Scientist: The target is ribosomal protein eL22: MKQVLKFTLDCTHPVEDGIMDAANFEQFLQERIKVNGKAGNLGGGVVTIERSKSKITVTSEVPFSKRYLKYLTKKYLKKNNLRDWLRVVANSKESYELRYFQINQDEEEEEEED
The starting antibody Fv is: VH: DVQLQESGPSLVKPSQTLSLTCSVTGDPIKVKLLSWIRKFPGNRLEYMGYVNFIDMQYYNPSLKSRISITRDTSKNQYYLDLNSVTTEDTATYYCANIYRGYWGQGTLVTVSA VL: DIVLTQSPATLSVTPGNSVSLSCRASQSIRNFLHWYQQKSHESPRLLIKFASERFSGIPSRFSGSGSGTDFTLSINSVETEDFGMYFCQQSYQQPFTFGGGTKLEIK

Co-folded model of the target and the binder:
Amino acid sequence: MKQVLKFTLDCTHPVEDGIMDAANFEQFLQERIKVNGKAGNLGGGVVTIERSKSKITVTSEVPFSKRYLKYLTKKYLKKNNLRDWLRVVANSKESYELRYFQINQDEEEEEEED
Amino acid sequence: DVQLQESGPSLVKPSQTLSLTCSVTGDPIKVKLLSWIRKFPGNRLEYMGYVNFIDMQYYNPSLKSRISITRDTSKNQYYLDLNSVTTEDTATYYCANIYRGYWGQGTLVTVSA
Amino acid sequence: DIVLTQSPATLSVTPGNSVSLSCRASQSIRNFLHWYQQKSHESPRLLIKFASERFSGIPSRFSGSGSGTDFTLSINSVETEDFGMYFCQQSYQQPFTFGGGTKLEIK
Repeated sequence: MKQVLKFTLDCTHPVEDGIMDAANFEQFLQERIKVNGKAGNLGGGVVTIERSKSKITVTSEVPFSKRYLKYLTKKYLKKNNLRDWLRVVANSKESYELRYFQINQDEEEEEEED
Repeated sequence: DVQLQESGPSLVKPSQTLSLTCSVTGDPIKVKLLSWIRKFPGNRLEYMGYVNFIDMQYYNPSLKSRISITRDTSKNQYYLDLNSVTTEDTATYYCANIYRGYWGQGTLVTVSA
Repeated sequence: DIVLTQSPATLSVTPGNSVSLSCRASQSIRNFLHWYQQKSHESPRLLIKFASERFSGIPSRFSGSGSGTDFTLSINSVETEDFGMYFCQQSYQQPFTFGGGTKLEIK
């Protein structure tokens, strides 16, 4: 029996506020996700990426870690100068959410807890 | 509740700059992105662009050399400038947050000699 | 740019009857299709988000369906207040685009 892994990244707020282009982010993931050491083809379809209502869902028939999705998302945010605004926060075992960085800079960031 | 209202001249001469203001009342903190949309005679709608709460802008490539969208947070106002207008820019102009369904009433701008 | 083609251009209906309005996209936009109503001298009113999600306060007689390239707005038992223009709009990629509209008028 093939075990299917499904991870969701909720980009609703930054996409609706015009900070982040969801189509551009989806394309970045398509280009960067490696399967058996190769990027750019999603392992010939063993990994799929879907975008719905500003949520990105990665479905994988092969080993794929939630932390790998977080890693790639952080690289995207840095590349697009969004790290000052957005943090990748786990909101379940199978999901992440992009939350705004708290403007009050006296508080610790939850991102450090991963 | 958020209310949006466009203001500015109703008549602009060709080659001039069309300048409009969108005023936000009610709960302006909820408007994190403000778009400008125009409706031409004949009911064609065109998405012009946006500015968001951190001053990132998007401009429709069809307008990019002529359009500027800015804001003033102290006044809860957003601005549209469209340079070098022609009669083809005659339209009703709306400010909106289309994701949240807030639209202004629209203002008709006529470009005529 | 993604072209949205609405049909028919004009749809005449007797109040109480049901109608369907079509919107076709020039490429897949998945479910990133939204429906607006615009009556004379009013601003557009958001009816349906993401192909099928009714916006807050919209009567249940309005419903949306479809995905990919073919989308439908359905109005069950049209009321006199429903006459006006209907537009679809895609948010799949910039620039966002609108369909040419369907005029719903009394028969």
How does it sit?

Colleague: All structures and outcomes here are computed, with no experimental check. Numbering runs sequentially along each chain. The heavy chain (HC) covers target E16, D17, G18 and I19, with CDR-H2 reaching W85 and Y100. The light chain (LC) meets target R51, S52 and K53, where a strand runs into a loop.

Scientist: Does HC N52I with LC F50E weaken or strengthen binding?

Colleague: It weakens predicted binding greatly. HC N52 hydrogen-bonds to the backbone of target D17 and G18, which an isoleucine side chain cannot do, and LC F50 rests on target K53. The mutant has no reliable pose, so either loss could matter.

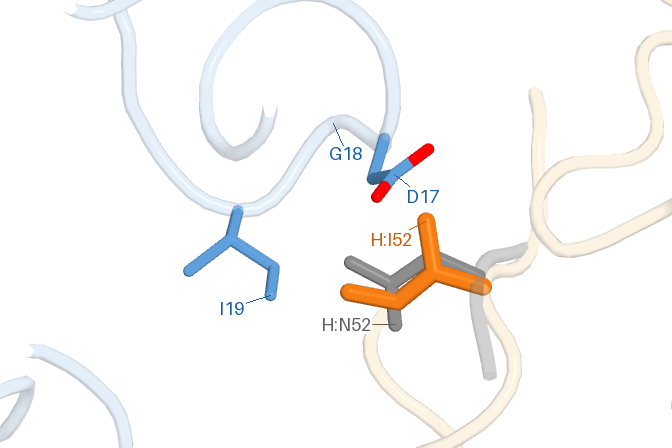
HC N52I on the earlier pose near target D17, G18 and I19, with the old side chain gray, the new orange and the target blue. These views use one predicted model apiece and draw its polar contacts as dashes; the discussion ignores those that don't recur across predictions.

Scientist: Might HC L33D/Y50I bind more poorly?

Colleague: Yes, far poorer binding is expected, and placement is uncertain. Aspartate in CDR-H1 would bring negative charge near target D17, while isoleucine lacks the hydroxyl that bonds to the target's G18 backbone.

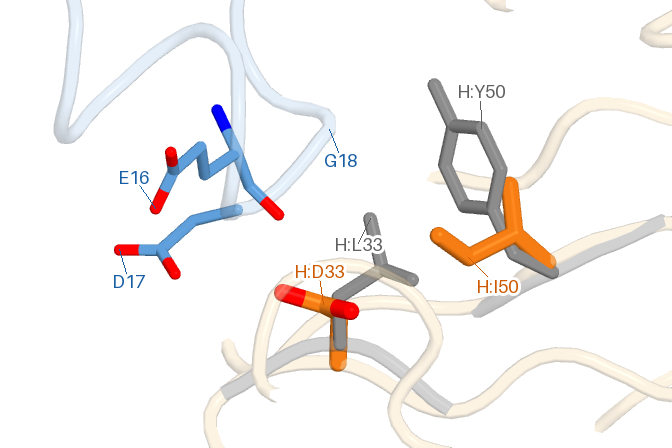
HC L33D/Y50I on the earlier pose near target E16, D17 and G18.

Scientist: Is HC Y99F with LC R30G tolerated?

Colleague: No, predicted affinity falls sharply. HC Y99 in CDR-H3 lies against target E16, and LC R30 in CDR-L1 pairs with target E26. A hydroxyl and a salt bridge go together, and no dependable pose shows which matters.

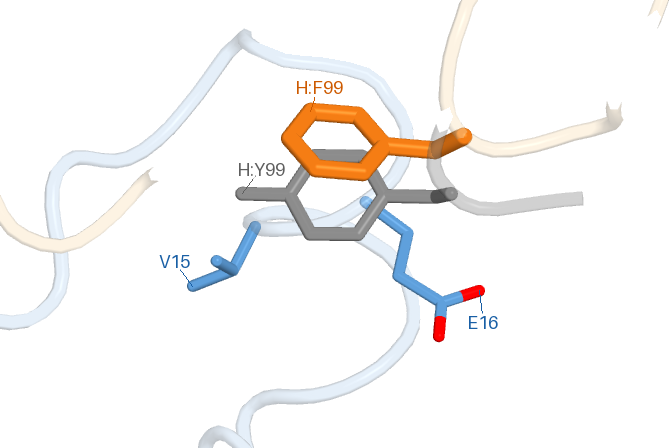
HC Y99F near target V15 and E16.

Scientist: What affinity change is expected for HC L33V with LC R30S/N31D?

Colleague: A large predicted increase, making this the incumbent. LC S30 gives up the E26 salt bridge but removes a positive charge beside target R51 and bonds to its backbone. LC D31 keeps the hydrogen bond to target S52 and adds packing, a backbone bond and a salt bridge at K53. HC V33 still touches target D17. Better charge matching plausibly helps, though the substitutions share the credit.

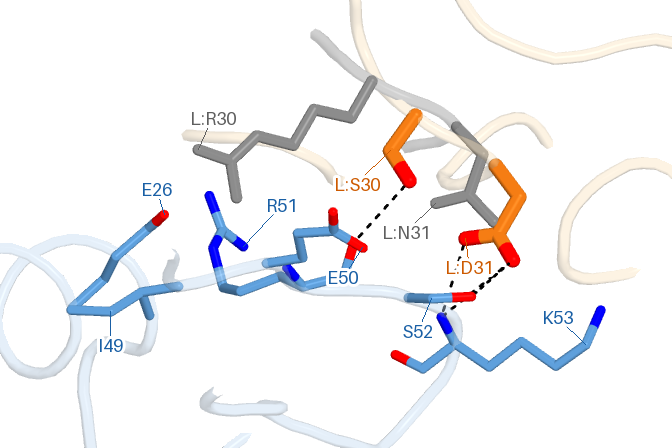
LC R30S/N31D near target E26, R51, S52 and K53.

Scientist: Is binding preserved, improved or reduced after HC K32V/I54M with LC Y92Q?

Colleague: Greatly reduced, in the prediction. In the incumbent, HC K32 packs against target D17, HC I54 against I19 and W85, and LC Y92 in CDR-L3 against R51. Without a trustworthy mutant pose, the cause stays open.

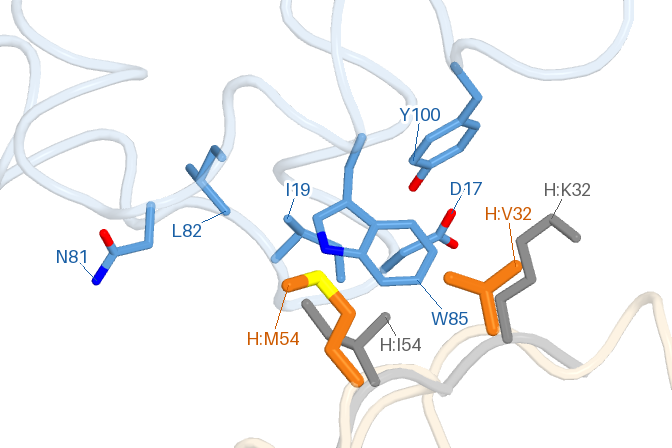
HC K32V/I54M on the earlier pose near target D17, I19 and W85.

Scientist: Does HC I54Y with LC S52D/E53Q weaken or strengthen binding?

Colleague: It is predicted to weaken it substantially. HC Y54 still meets target I19 and W85. In CDR-L2, D52 gains a salt bridge to target K53 as Q53 loses one. Tyrosine's bulk or the relocated charge may fit poorly, but the contacts don't settle it.

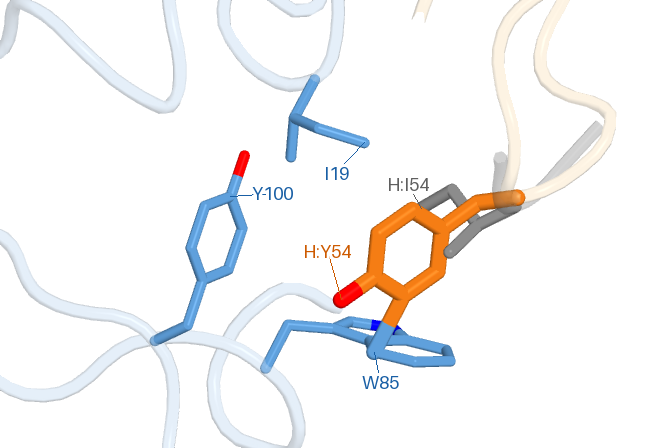
HC I54Y near target I19, W85 and Y100.

Scientist: Might HC F53Y with LC D31E bind more poorly?

Colleague: Yes, much more poorly, by prediction, with no convincing pose. Tyrosine adds a hydroxyl where HC F53 contacts target I19, W85 and Y100. Glutamate keeps LC D31's charge but may be too long for its bonds to target S52 and K53.

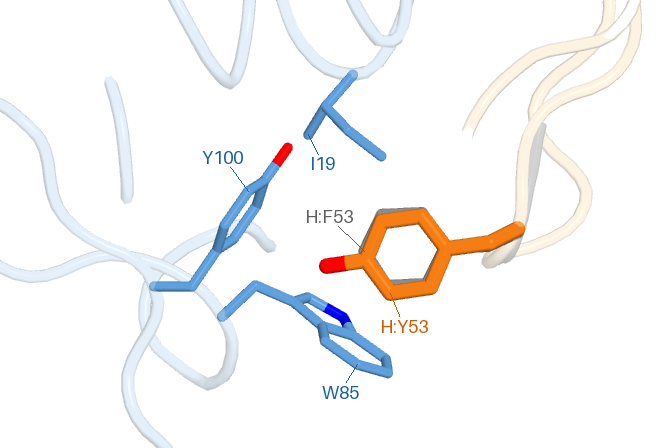
HC F53Y on the earlier pose near target I19, W85 and Y100.

Scientist: Is LC D31N/S52V tolerated?

Colleague: No, predicted affinity drops. LC N31 keeps both hydrogen bonds but loses the packing and the salt bridge to target K53. LC position 52 makes no steady contact before or after, so the missing charge is the likelier cause.

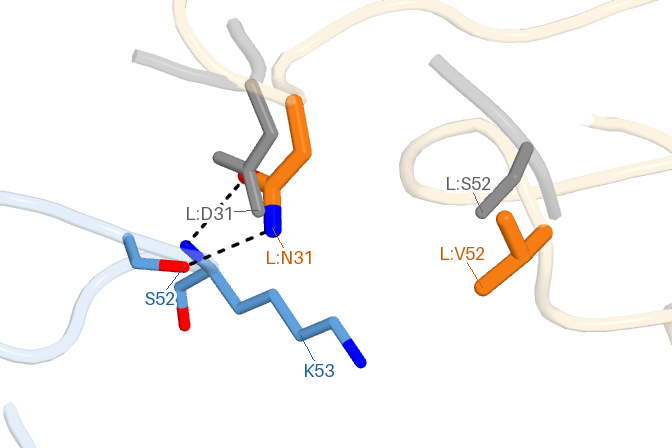
LC D31N/S52V near target S52 and K53.

Scientist: What change is expected for HC M56Q with LC F32N?

Colleague: An increase in predicted affinity, so this becomes the incumbent. LC N32 trades a ring spanning target R51, S52 and K53 for K53 packing and a backbone hydrogen bond, which may suit this polar patch. HC Q56 only grazes target I19, where methionine packed. Nearby, HC V33 and N52 replace Y50 in packing against target G18, and N52 loses its D17 bond. Neither substitution is isolated.

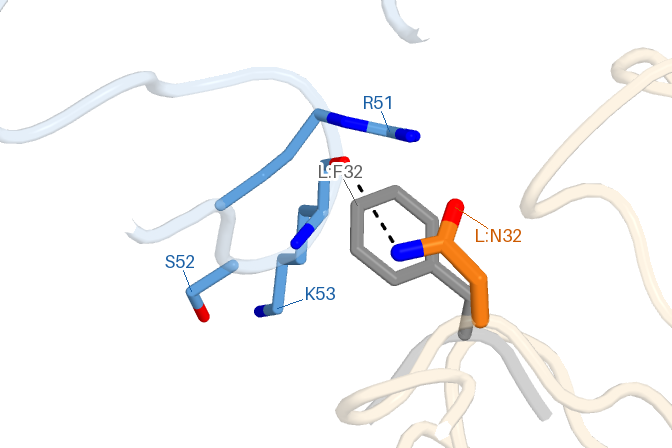
LC F32N near target R51, S52 and K53.

Scientist: Is binding preserved, improved or reduced after HC N52G with LC S91G?

Colleague: Sharply reduced in the prediction. The pose shifts, and HC G52 merely brushes target W85, losing asparagine's hold on G18 and I19. LC S91 hardly reached target R51, so I suspect the HC substitution more.

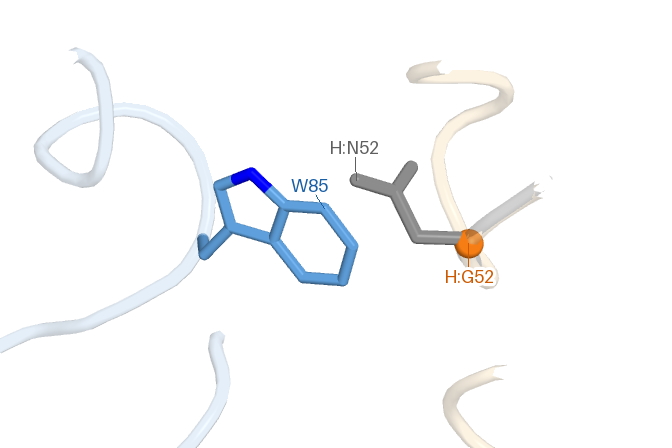
HC N52G near target W85, with the old binder laid onto the new pose.

Scientist: Does HC F53N with LC S30R weaken or strengthen binding?

Colleague: It should weaken it greatly, and no pose is credible. Asparagine removes the ring from the target's hydrophobic I19 and W85 patch, while arginine would return positive charge beside target R51.

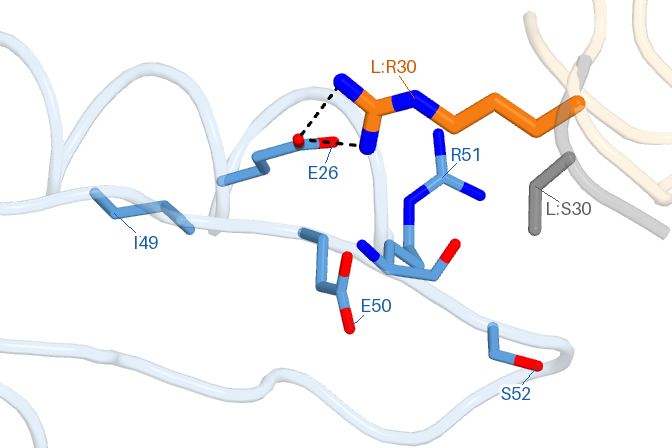
LC S30R near target E26, R51 and S52.

Scientist: Might HC F53Y with LC Y92K bind more poorly?

Colleague: Yes, far weaker binding is expected. HC Y53 keeps target I19 and W85 but loses Y100. LC K92 gains a salt bridge to target E26 and retains its backbone bond to R51, but stops packing there. HC Y50 also swaps target G18 for D21. The new polar contacts apparently don't compensate.

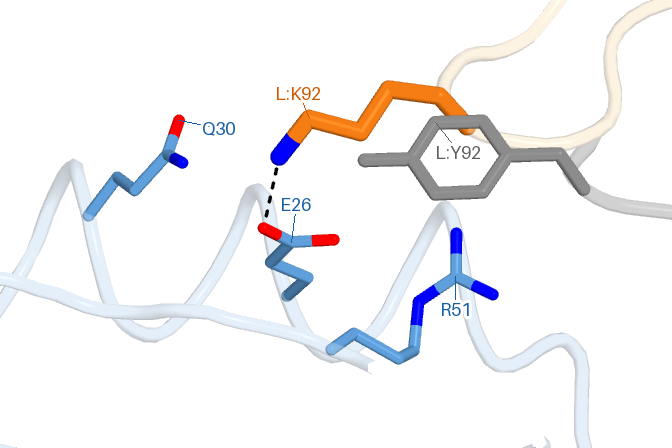
LC Y92K near target E26, Q30 and R51.

Scientist: Is HC Y50M/F53Y/Y99Q tolerated?

Colleague: No, predicted affinity falls steeply, with placement unresolved. The rings at target G18 and E16 are removed, along with the hydroxyl bonding to G18. Every F53Y mutant so far fares badly, though always alongside other substitutions.

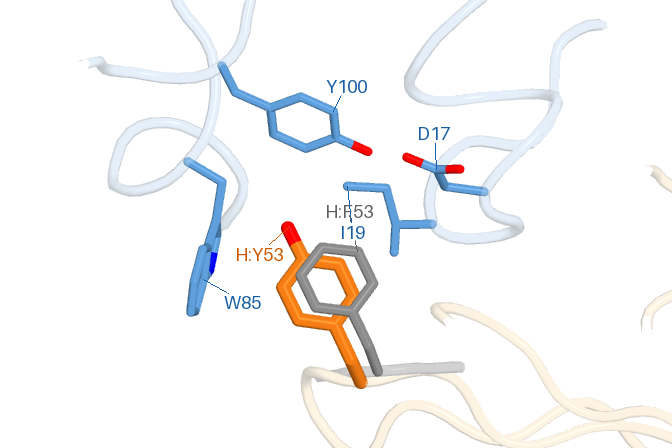
HC F53Y near target D17, I19, W85 and Y100.

Scientist: What change is expected for HC Y50F with LC F50L?

Colleague: A large predicted decrease. HC F50 touches target G18 but cannot hydrogen-bond to it. LC L50 scarcely reaches target K53, and LC N32 loses that residue too. Both sites seem to loosen, despite a new salt bridge from LC K49 to target E16.

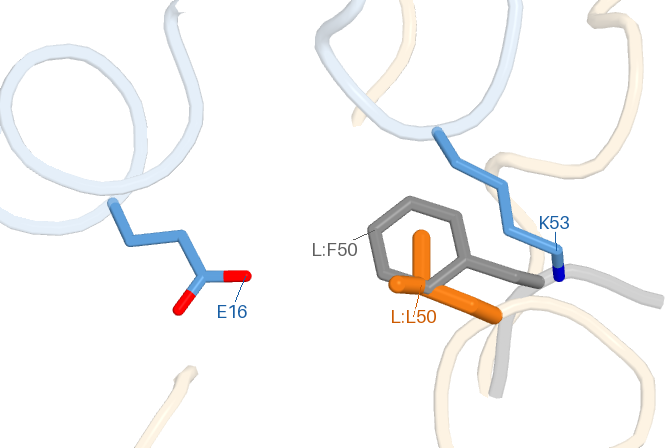
LC F50L near target E16 and K53.

Scientist: Is binding preserved, improved or reduced after LC S30R/F50L?

Colleague: Predicted binding is much reduced. LC R30 regains target E26 but sits near R51's like charge. LC L50 does engage target K53, yet the pose shifts, and HC Y50 and N52 both lose their bonds to target G18. LC substitutions can apparently unsettle the other chain's grip.

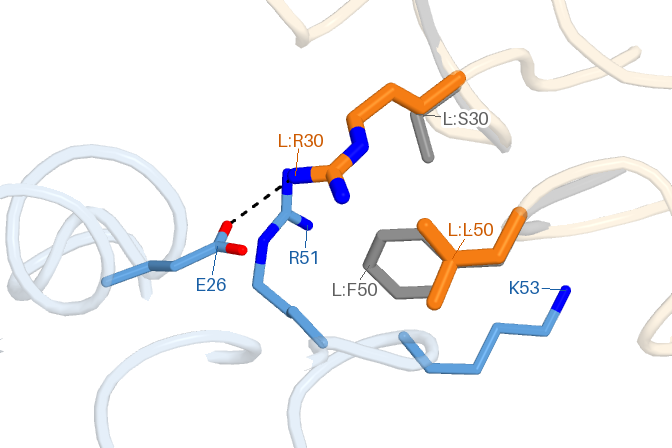
LC S30R/F50L near target E26, R51 and K53, with the old binder laid onto the new pose.

Scientist: Does HC N52A/I54L/Y99K weaken or strengthen binding?

Colleague: It weakens it considerably, as modelled. HC L54 keeps target I19 and W85, and HC K99 adds a salt bridge to E16. HC A52, however, loses the G18 hydrogen bond and I19 contact. That loss may dominate, consistent with the other N52 mutants.

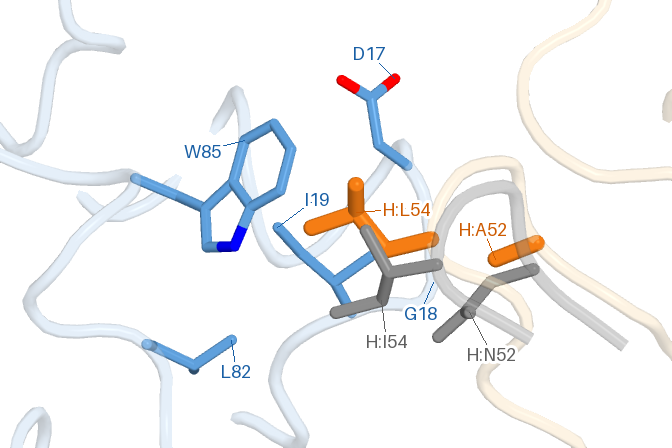
HC N52A/I54L near target G18, I19 and W85.

Scientist: Which design is best overall?

Colleague: The one carrying HC L33V/M56Q and LC R30S/N31D/F32N. It is predicted to bind far better than the start, with a confidently modelled interface.
Its sequence is: VH: DVQLQESGPSLVKPSQTLSLTCSVTGDPIKVKVLSWIRKFPGNRLEYMGYVNFIDQQYYNPSLKSRISITRDTSKNQYYLDLNSVTTEDTATYYCANIYRGYWGQGTLVTVSA VL: DIVLTQSPATLSVTPGNSVSLSCRASQSISDNLHWYQQKSHESPRLLIKFASERFSGIPSRFSGSGSGTDFTLSINSVETEDFGMYFCQQSYQQPFTFGGGTKLEIK

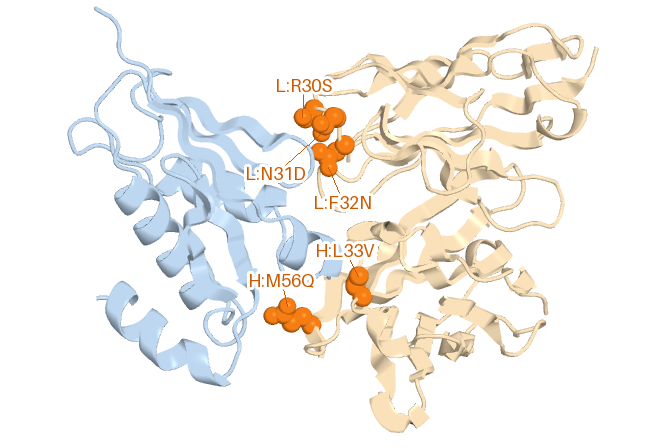
The final complex, target pale blue and binder pale orange, with side chains that differ from the start as orange spheres.

Scientist: What does this target want from a binder?

Colleague: On the HC, the predictions favor Y50 and N52 hydrogen-bonding to the target's G18 backbone, and hydrophobic F53 and I54 against I19 and W85. K32, V33 and Y99 cover target D17 and E16.

On the LC, they favor compact polar side chains along target R51 to K53: serine at 30, aspartate at 31 and asparagine at 32. F50 and E53 flank target K53, and Y92 lies against R51.

They disfavor positive charge near target R51, polar groups at HC 53, and losing the G18 bonds. A new salt bridge does not guarantee better predicted binding. Since every mutant combines substitutions, these preferences for individual positions remain inferences.